# Tuning an antibody Fv against a DUF3617 family protein

The surface this antibody covers is mostly hydrophobic: strands and a proline-bearing loop beside a helix, flanked by the two ends of the target chain. The target is a DUF3617 family protein from Sphingomonadales. Structures and binding effects here all come from prediction, so treat them as informed guesses rather than measurements.

Target sequence: MLTALLILAASATGPSADPLAQARAGKVQCVMPNEATKTCMGLTSYKINADGSFETTTTLLIAPQPLITMTVKSPGTVKDGALCGPVNKADFEAALIEMDGKPANDAVVSAVRGQMAGALAPMDGKMGCGTEAPDGTVTVTLDGVAHPEMTQKTKWVNPGDGYKVGQ

Starting Fv: VH: EVQLVESGGGLVRPGRSLRLSCTVSGFTLRFYDISWVRQAPGKGLEWISFIGRFLLIITKEYAASVKGRFTISRDDSKNIAYLQMNSLKTEDTAVYYCTRSDILLRILGGNDGMDVWGQGTTVTVSS VL: DIQMTQSPSSLSASVGDRVTITCRTSQDVSKGLAWYQQKPGKAPKLLIFDATRLQTGVPSRFSGSGSGTVFTLTISSLQPEDFAAYYCQQNKYGRHTFGQGTRLEIK

The two are predicted to dock like this:
């Protein structure tokens, strides 16, 4: 659930703010961190293009036991200090589904993709934008409309800090 | 130990409001659906409301007998679900149970049951 | 809403008897049917889910069968603790209605 919306997380603070500054530093974004276990409900890495656009790879927690994850790739752009990108059902239909760290069998893949397609139908094709506050809280708009129910706590971490997707 | 505890029941007059809470422990509410089920004195079980979650998407359903008067909600960060009951009628008198279902089997295309129930909270609506 | 009809509404039986309770649905619910037991003054207890799957901790004398519109709960050899009310519930579609219940009493 946090995937395409997470690419929308950005901090637009002060004259020196670069909403991709942490990503340029090689950090990844942990969504809903549990500091006791170093786990995330979503983990996003960034690939920044020369033109300032970016691509995200987000792994998100679908179920904690057995561990089921979905890995989605999505495009994004910086707009008015926010990270924005379209919510595309097709990106989720192409997603990698894993169970306990291995590619899931066809039945599990089909079931998870079907549930995701149903969940995304109301949002498909909308432009999502995320704005990060200094405390790591990300607020979300869809086609310019605020969705406070999608607000999530995030933390930027180094890849070697031991954070992983899980509960 | 996995547990759900209902609270907020009591005696109220018709037309008034009451809010029930379902506090969970021993599991993380985020990966569970919650239902409210009631039982009037001497009667059978009546499903009244459902709130499911898949990722950021919330789905709510209501029985016709309560739609427009009752509102189900959840705060997964606090592990609490709620049932706001407005415009109460004498026929709403019942024991109210909250109960859970695991989303995993539903995600995989199966049909889970309500595997853990609270002990119930009594709501009495009378003049 | 999907109409749920249990039969019989009540029955009397002796310890050791084989008992069958039927649940009929007004629409095809595939395997989206669960069975519950309720004793007086207690919350219901899940027995069977997905029409035929036994919940953990439930004795093997309980079994469920059926798919579509007709479902059966069977108790192969009644024990004293089995005298209770029994409910079916569909959960294939969003309004998870219960049957009216079957009261199983000691003969």
């Amino acid at each position: 659930m946090l995937t395409a919306l997470l690419i929308l997380a950005a901090s637009a603070t002060g004259p020196s703010a670069d909403p991709l500054a942490q990503a340029r530093a090689g950090k990844v974004q942990c969504v809903m961190p549990n500091e006791a276990t170093k786990t995330c409900m979503g983990l996003t890495s960034y690939k920044i293009n020369a033109d300032g656009s970016f691509e995200t790879t987000t792994t998100l927690l679908i179920a904690p036991q057995p561990l089921i994850t979905m890995t989605v790739k999505s495009p994004g752009t910086v707009k008015d200090g926010a990270l924005c990108g379209p919510v595309n059902k097709a990106d989720f239909e192409a997603a990698l589904i894993e169970m306990d760290g291995k590619p899931a069998n066809d039945a599990v893949v089909s079931a998870v993709r079907g549930q995701m397609a149903g969940a995304l139908a109301p949002m498909d094709g909308k432009m999502g934008c995320g704005t990060e506050a200094p405390d790591g809280t990300v607020t979300v708009t869809l086609d310019g409309v605020a969705h406070p129910e999608m607000t999530q706590k995030t933390k930027w971490v180094n890849p070697g800090d031991g954070y992983k997707v899980g509960q | 130990e996995v547990q759900l505890v209902e609270s907020g029941g009591g005696l109220v007059r018709p037309g008034r409001s009451l809010r029930l809470s379902c506090t969970v422990s021993g599991f993380t509410l985020r990966f569970y659906d919650i239902s409210w089920v009631r039982q009037a004195p001497g009667k059978g079980l009546e499903w009244i409301s459902f709130i499911g979650r898949f990722l950021l998407i919330i789905t709510k359903e209501y029985a016709a007998s309560v739609k427009g008067r009752f509102t189900i909600s959840r705060d997964d960060s606090k592990n609490i679900a709620y049932l706001q009951m407005n415009s109460l009628k004498t026929e709403d008198t019942a024991v109210y149970y909250c109960t859970r279902s695991d989303i995993l089997l539903r995600i995989l295309g199966g049909n889970d049951g309500m595997d853990v129930w609270g002990q119930g909270t009594t709501v009495t609506v009378s003049s | 809403d999907i109409q749920m009809t249990q039969s019989p509404s009540s029955l009397s039986a002796s310890v050791g008897d084989r008992v069958t309770i039927t649940c009929r649905t007004s629409q095809d619910v595939s395997k989206g049917l669960a069975w519950y037991q309720q004793k007086p003054g207690k919350a219901p207890k899940l027995l069977i889910f997905d029409a035929t799957r036994l919940q953990t901790g439930v004795p093997s004398r309980f079994s469920g069968s059926g798919s579509g519109t007709v479902f059966t709960l069977t108790i192969s050899s009644l024990q004293p603790e089995d005298f209770a009310a029994y409910y079916c519930q569909q959960n294939k579609y969003g309004r998870h209605t219960f049957g009216q219940g079957t009261r199983l009493e000691i003969k």

Numbering is sequential along each chain, not an antibody scheme. Each variant is compared with its parent sequence, the best design up to that point.

## 1. Heavy L29F/L55G

With L29F/L55G, the binder is predicted to bind less strongly. In CDR-H2, heavy L55 packs against target I62 and M116, whereas glycine only grazes target M41, L61 and I62, and the pose shifts. Heavy 29, in CDR-H1, makes no steady contact either way. Lost packing or a reshaped CDR-H1 could be responsible.

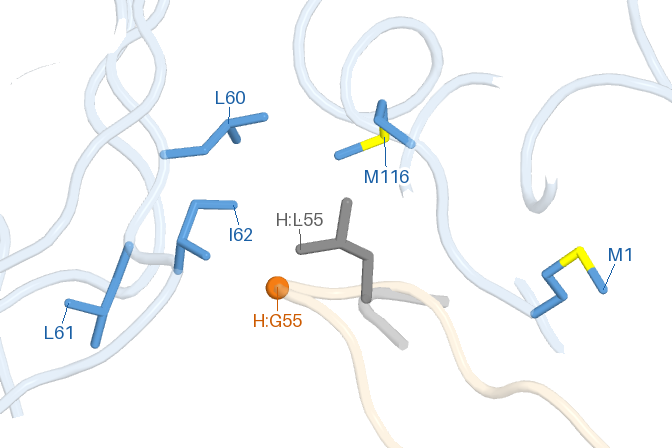
Heavy L55G near target L60, L61, I62 and M116, with the old side chain gray, the new one orange and target residues blue. The close-ups each come from a single predicted structure, whose polar contacts are dashed; a bond that most other predictions lack is treated as absent in the text.

## 2. Heavy F31V/L108W

The F31V/L108W variant shows much poorer predicted binding, with no reliable pose. Heavy F31 in the parent lies against target M41, L61, P64 and Q167, a spread that valine probably cannot cover. Tryptophan may also be too bulky where heavy L108, in CDR-H3, meets target V108.

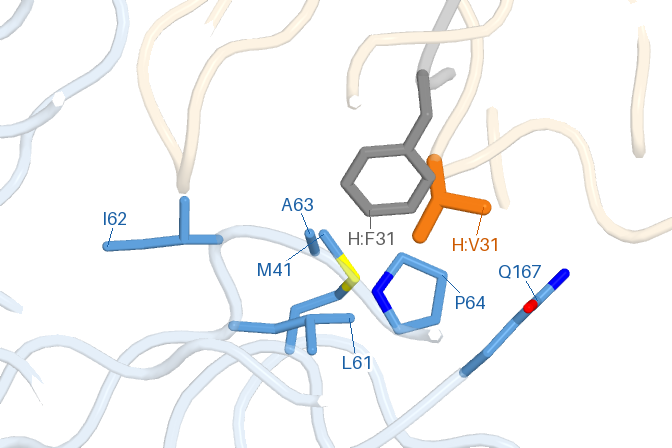
Heavy F31V with target M41, L61, P64 and Q167.

## 3. Heavy L55A, light R95P

Heavy L55A with light R95P is probably neutral for binding, so the parent stays. Alanine only brushes target I62 and M116, but heavy F54 picks up target V112 and heavy I57 reaches target L120, which may compensate. Light 95, in CDR-L3, has no steady contact before or after.

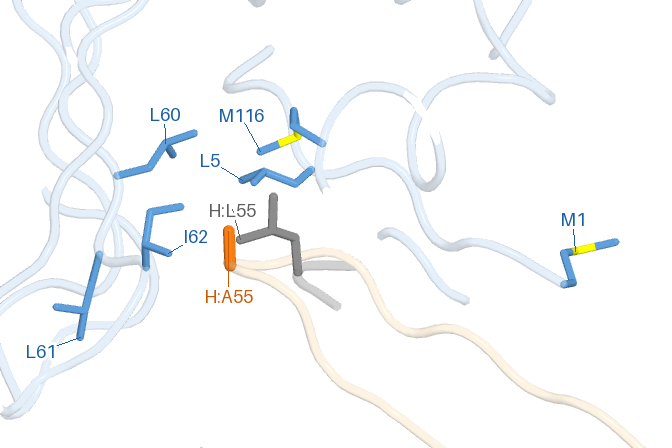
Heavy L55A beside target L60, L61, I62 and M116.

## 4. Heavy L55N/I57V/L104F

For L55N/I57V/L104F, modelled binding is far weaker than the parent's. Heavy N55 leaves target I62 and M116 for M1, and heavy V57 trades target M1 for L2 and A119. In CDR-H3, heavy F104 keeps target P66 and adds I68. A polar amide may suit the greasy site at heavy 55 poorly, though the changes cannot be separated.

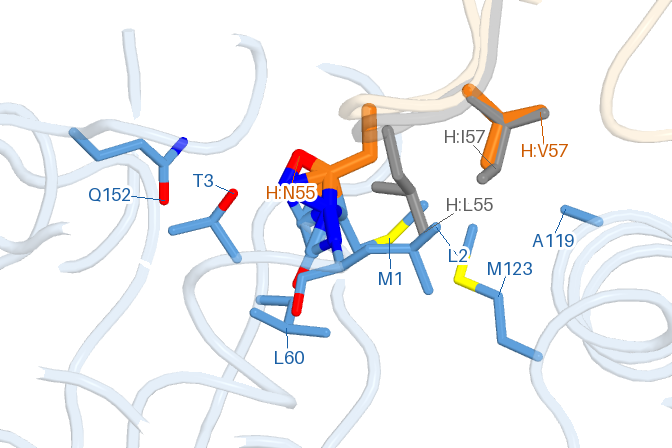
Heavy L55N/I57V with target M1, L2 and A119.

## 5. Heavy T28Y/F31I/L56P

T28Y/F31I/L56P is expected to weaken binding sharply, and no trustworthy pose emerges. In the parent, heavy T28 hydrogen-bonds to target Q167, and heavy L56 rests on target M1, M150 and Q152. Proline could distort CDR-H2, and the heavy F31 ring is again missing.

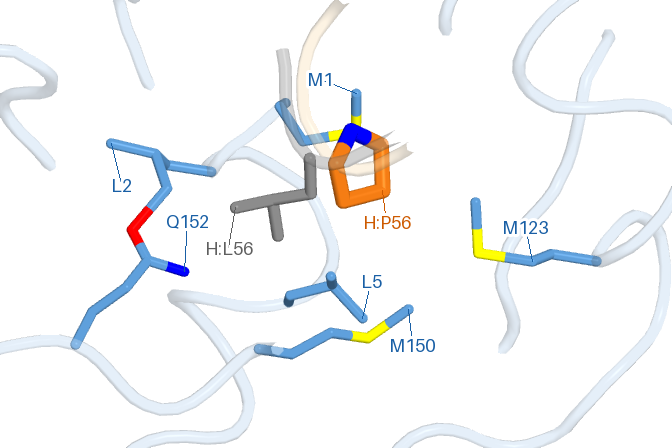
Heavy L56P, laid onto the parent's pose, near target M1, M150 and Q152.

## 6. Heavy L56M/R106L

The predicted effect of L56M/R106L on binding is detrimental. Heavy M56 keeps target Q152 but loses M1 and M150. Heavy 106, in CDR-H3, retains its hydrogen bond to target Q115, which uses the backbone. The cost could lie in the thinner packing or in losing arginine's polar side chain.

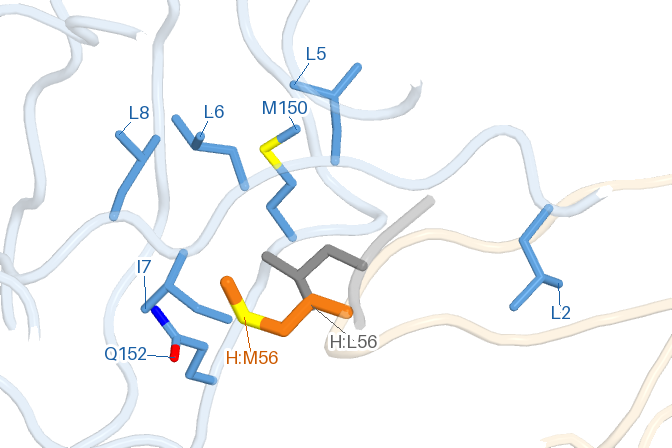
Heavy L56M near target L2, M150 and Q152.

## 7. Heavy T28R/R106A

Bearing T28R/R106A, the binder is modelled to bind much less strongly. Heavy R28 leans on target Q167 without threonine's hydrogen bond, and heavy A106 loses steady contact, including the backbone bond to target Q115. Giving up both polar anchors plausibly explains the drop.

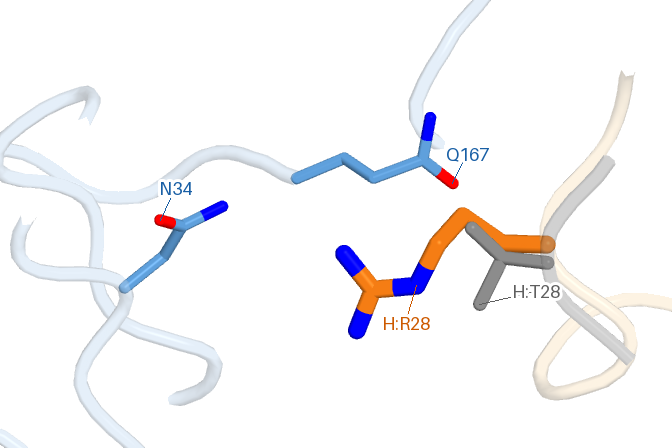
Heavy T28R with target N34 and Q167.

## 8. Heavy T28S/L104A

The T28S/L104A variant shows poorer computed binding. Serine keeps a hydroxyl yet hardly reaches target Q167. Heavy L104 sits on target P66, while alanine only skims A63, Q65 and P66. The bond from heavy R106 to target Q115 also goes, and extra packing by heavy F31 and L108 apparently cannot make up for these losses.

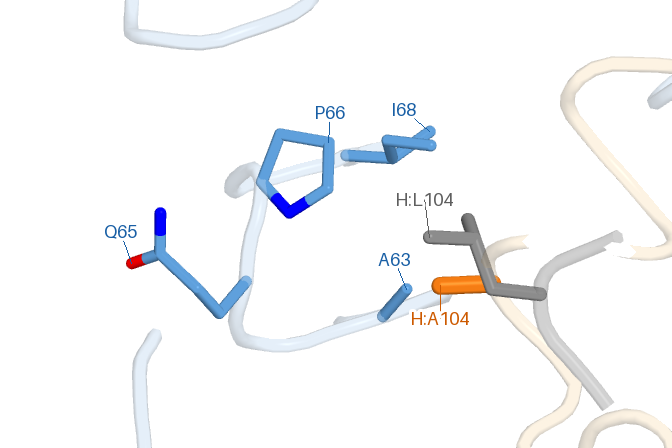
Heavy L104A beside target A63, Q65 and P66.

## 9. Heavy T28D/F54L

T28D/F54L is probably a better binder, and it becomes the parent sequence. Heavy D28 preserves the hydrogen bond to target Q167, the C-terminal residue. In CDR-H2, heavy L54 keeps target Q115 and M116 but gives up I62 and A119, while heavy I57 gains target L120. A carboxylate may be a better partner for glutamine's amide, or leucine may fit the helix more comfortably.

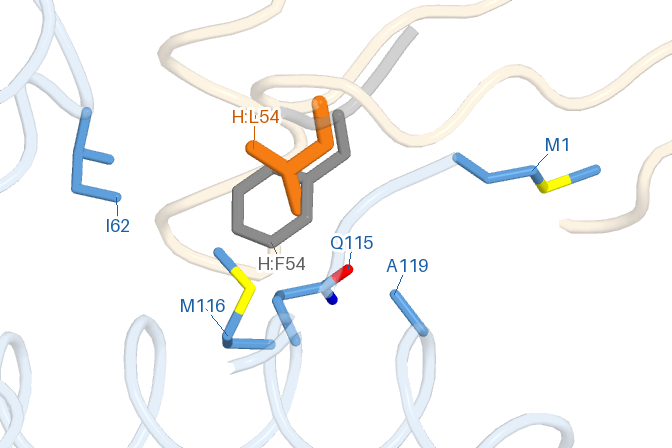
Heavy F54L with target I62, Q115, M116 and A119.

## 10. Heavy L55G/I58L/L108F

With L55G/I58L/L108F, predicted binding is on par with the parent's, and the changes are not kept. Heavy F108 extends beyond target V108 to P66, I68 and M99. Heavy L58 packs on target L2, where isoleucine only grazed M1. Glycine, however, gives up the packing of heavy L55 on target L2, L60, I62 and M116, so gains and losses may cancel.

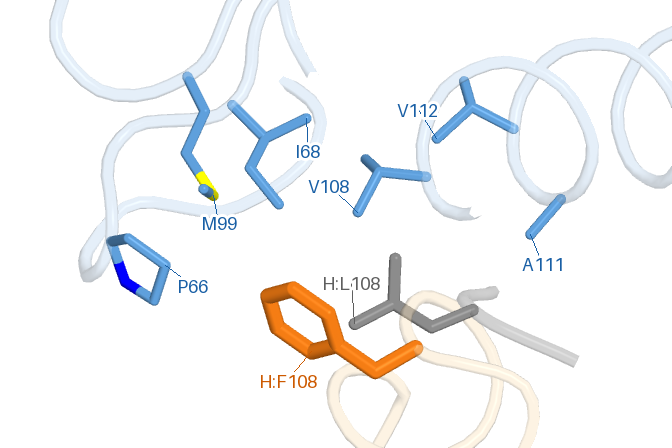
Heavy L108F among target P66, I68, M99 and V108.

## 11. Heavy R53V/L55G

R53V/L55G strengthens predicted binding, and both changes carry forward. Heavy 53 makes no steady contact as either residue, and glycine again only skims the target. The neighbors rearrange: heavy L54 gains target I62, heavy L56 moves from target M150 and Q152 to M41, and heavy I57 moves from target M1 to M116.

My reading is that CDR-H2 settles differently. Since L55G also appears in a weaker and a neutral variant, its value seems to depend on the surrounding sequence.

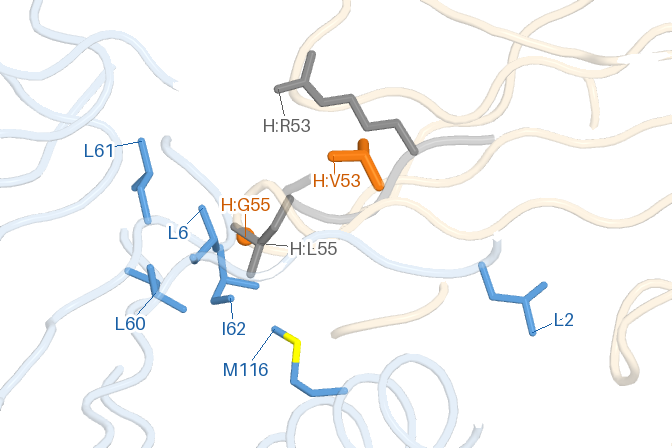
Heavy R53V/L55G near target L6, L60, L61 and I62.

## 12. Heavy D28P/R30K

The modelled effect of D28P/R30K on binding is unfavorable. Proline cannot reproduce aspartate's hydrogen bond and scarcely touches target Q167. Heavy R30 lies against target M41, but lysine turns to Q167 instead. Keeping the positive charge does not preserve that packing, and either loss could matter.

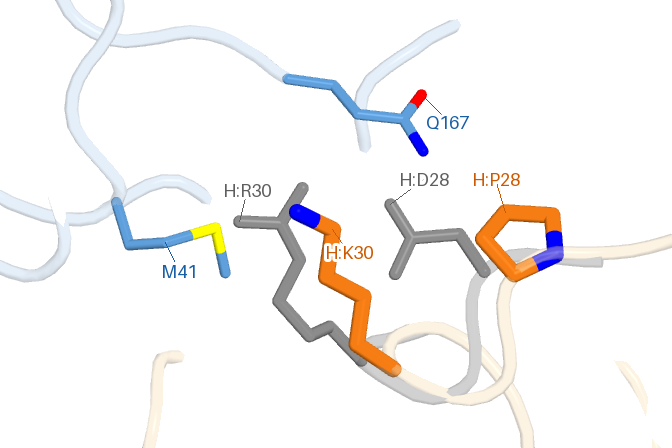
Heavy D28P/R30K with target M41 and Q167.

## 13. Heavy L56M/L108F/G109Y

Carrying L56M/L108F/G109Y, the binder is expected to bind more strongly, making this the new parent. Heavy M56 adds target V31 to M41. Heavy F108 packs against target P66, I68, M99 and V108, a hydrophobic patch that leucine only brushes in the parent. Heavy 109 has no steady contact either way.

Fuller packing is a plausible cause. Methionine now faces a different site than in variant 6, which may be why the outcomes differ.

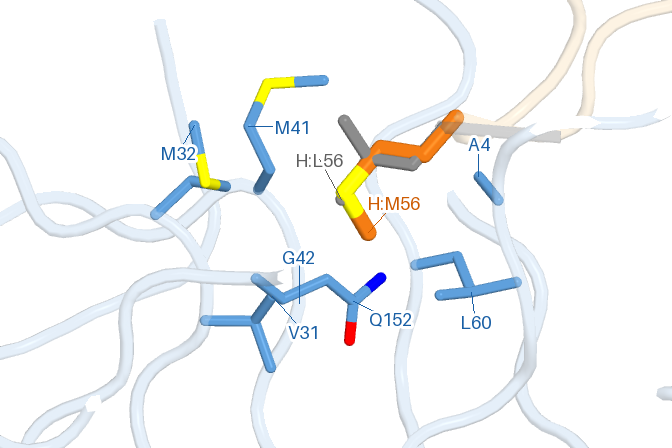
Heavy L56M beside target V31, M32 and M41.

## 14. Heavy G55R/F108L

The G55R/F108L variant shows far poorer predicted binding. Heavy R55 finds no steady contact, while heavy L54 loses target I62 and heavy I57 loses target M116. Heavy L108 merely grazes target M99 and V108. A long, charged residue probably disrupts the seating of CDR-H2, on top of the lost aromatic packing.

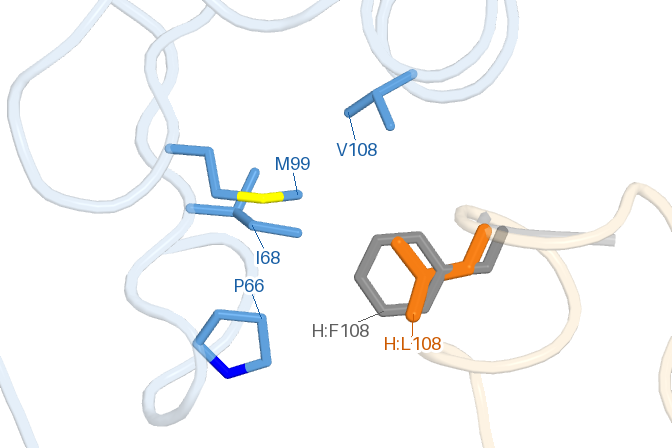
Heavy F108L with target P66, I68, M99 and V108.

## 15. Heavy L54R/T59P

L54R/T59P is probably a much worse binder, with no dependable pose. In the parent, heavy L54 nestles against target I62, Q115 and M116, and heavy T59 against target A119. Arginine would bring charge into a largely nonpolar site, and proline could strain the backbone.

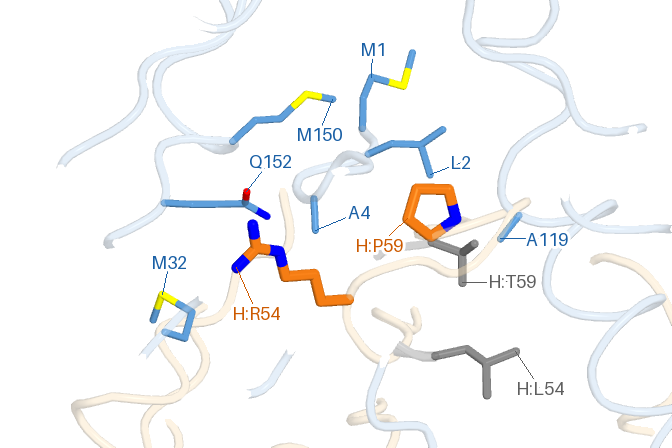
Heavy L54R/T59P, laid onto the parent's pose, near target M1, M32, A119 and Q152.

## 16. Heavy F31E/I107T

For F31E/I107T, computed binding falls far below the parent's, and the pose cannot be placed with confidence. Heavy F31 in the parent covers target M41, L61 through P64, and Q167, while heavy I107 lies on target V108 and V112. Both changes put polar groups against mostly hydrophobic surface, where shedding water is likely costly.

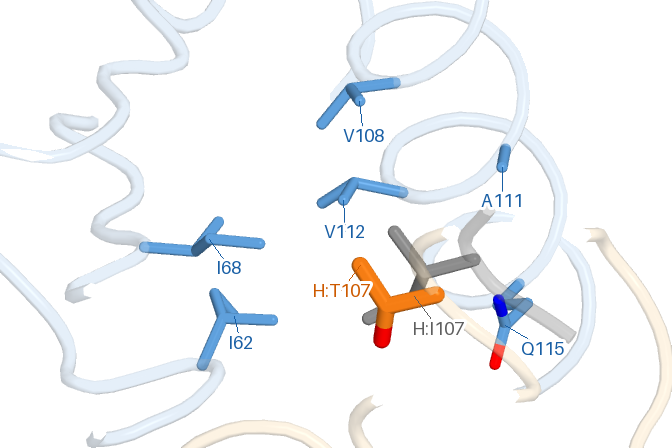
Heavy I107T near target I62, V108 and V112.

## What the target wants from a binder

The best design is variant 13, carrying heavy T28D/R53V/F54L/L55G/L56M/L108F/G109Y and the original light chain. It is predicted to bind far better than the start, with a confidently modelled interface.

Final Fv: VH: EVQLVESGGGLVRPGRSLRLSCTVSGFDLRFYDISWVRQAPGKGLEWISFIGVLGMIITKEYAASVKGRFTISRDDSKNIAYLQMNSLKTEDTAVYYCTRSDILLRIFYGNDGMDVWGQGTTVTVSS VL: DIQMTQSPSSLSASVGDRVTITCRTSQDVSKGLAWYQQKPGKAPKLLIFDATRLQTGVPSRFSGSGSGTVFTLTISSLQPEDFAAYYCQQNKYGRHTFGQGTRLEIK

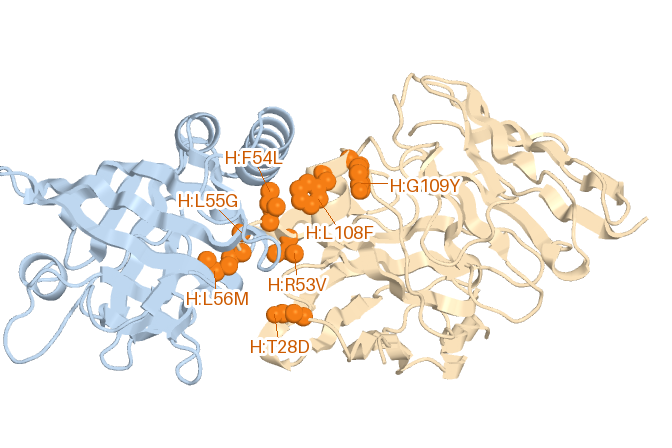
The final complex, with the target pale blue, the binder pale orange and side chains that differ from the start as orange spheres.

The predictions favor a hydrophobic heavy-chain surface with a few polar anchors. Every variant combines changes, so these preferences are inferred.

In CDR-H1, they favor phenylalanine at heavy 31, over target M41 and L61 through P64; every variant replacing it loses a reliable pose. Heavy 28 does best with a short side chain that hydrogen-bonds to target Q167, here aspartate, alongside heavy R30 on target M41.

In CDR-H2, they favor nonpolar side chains: heavy L54 against target I62 and M116, heavy M56 against target V31 and M41, and heavy I57 against target M116 and L120. Glycine at heavy 55 suits this arrangement when accompanied by heavy V53.

In CDR-H3, they favor heavy L104 on target P66, heavy R106 bonded to target Q115, and heavy I107 on target V108 and V112. Phenylalanine at heavy 108 covers the patch around target I68 and M99.

The predictions argue against charged or polar replacements at heavy 31, 54, 55 and 107, proline at heavy 28, 56 or 59, tryptophan at heavy 108, and giving up the hydrogen bonds to target Q115 and Q167.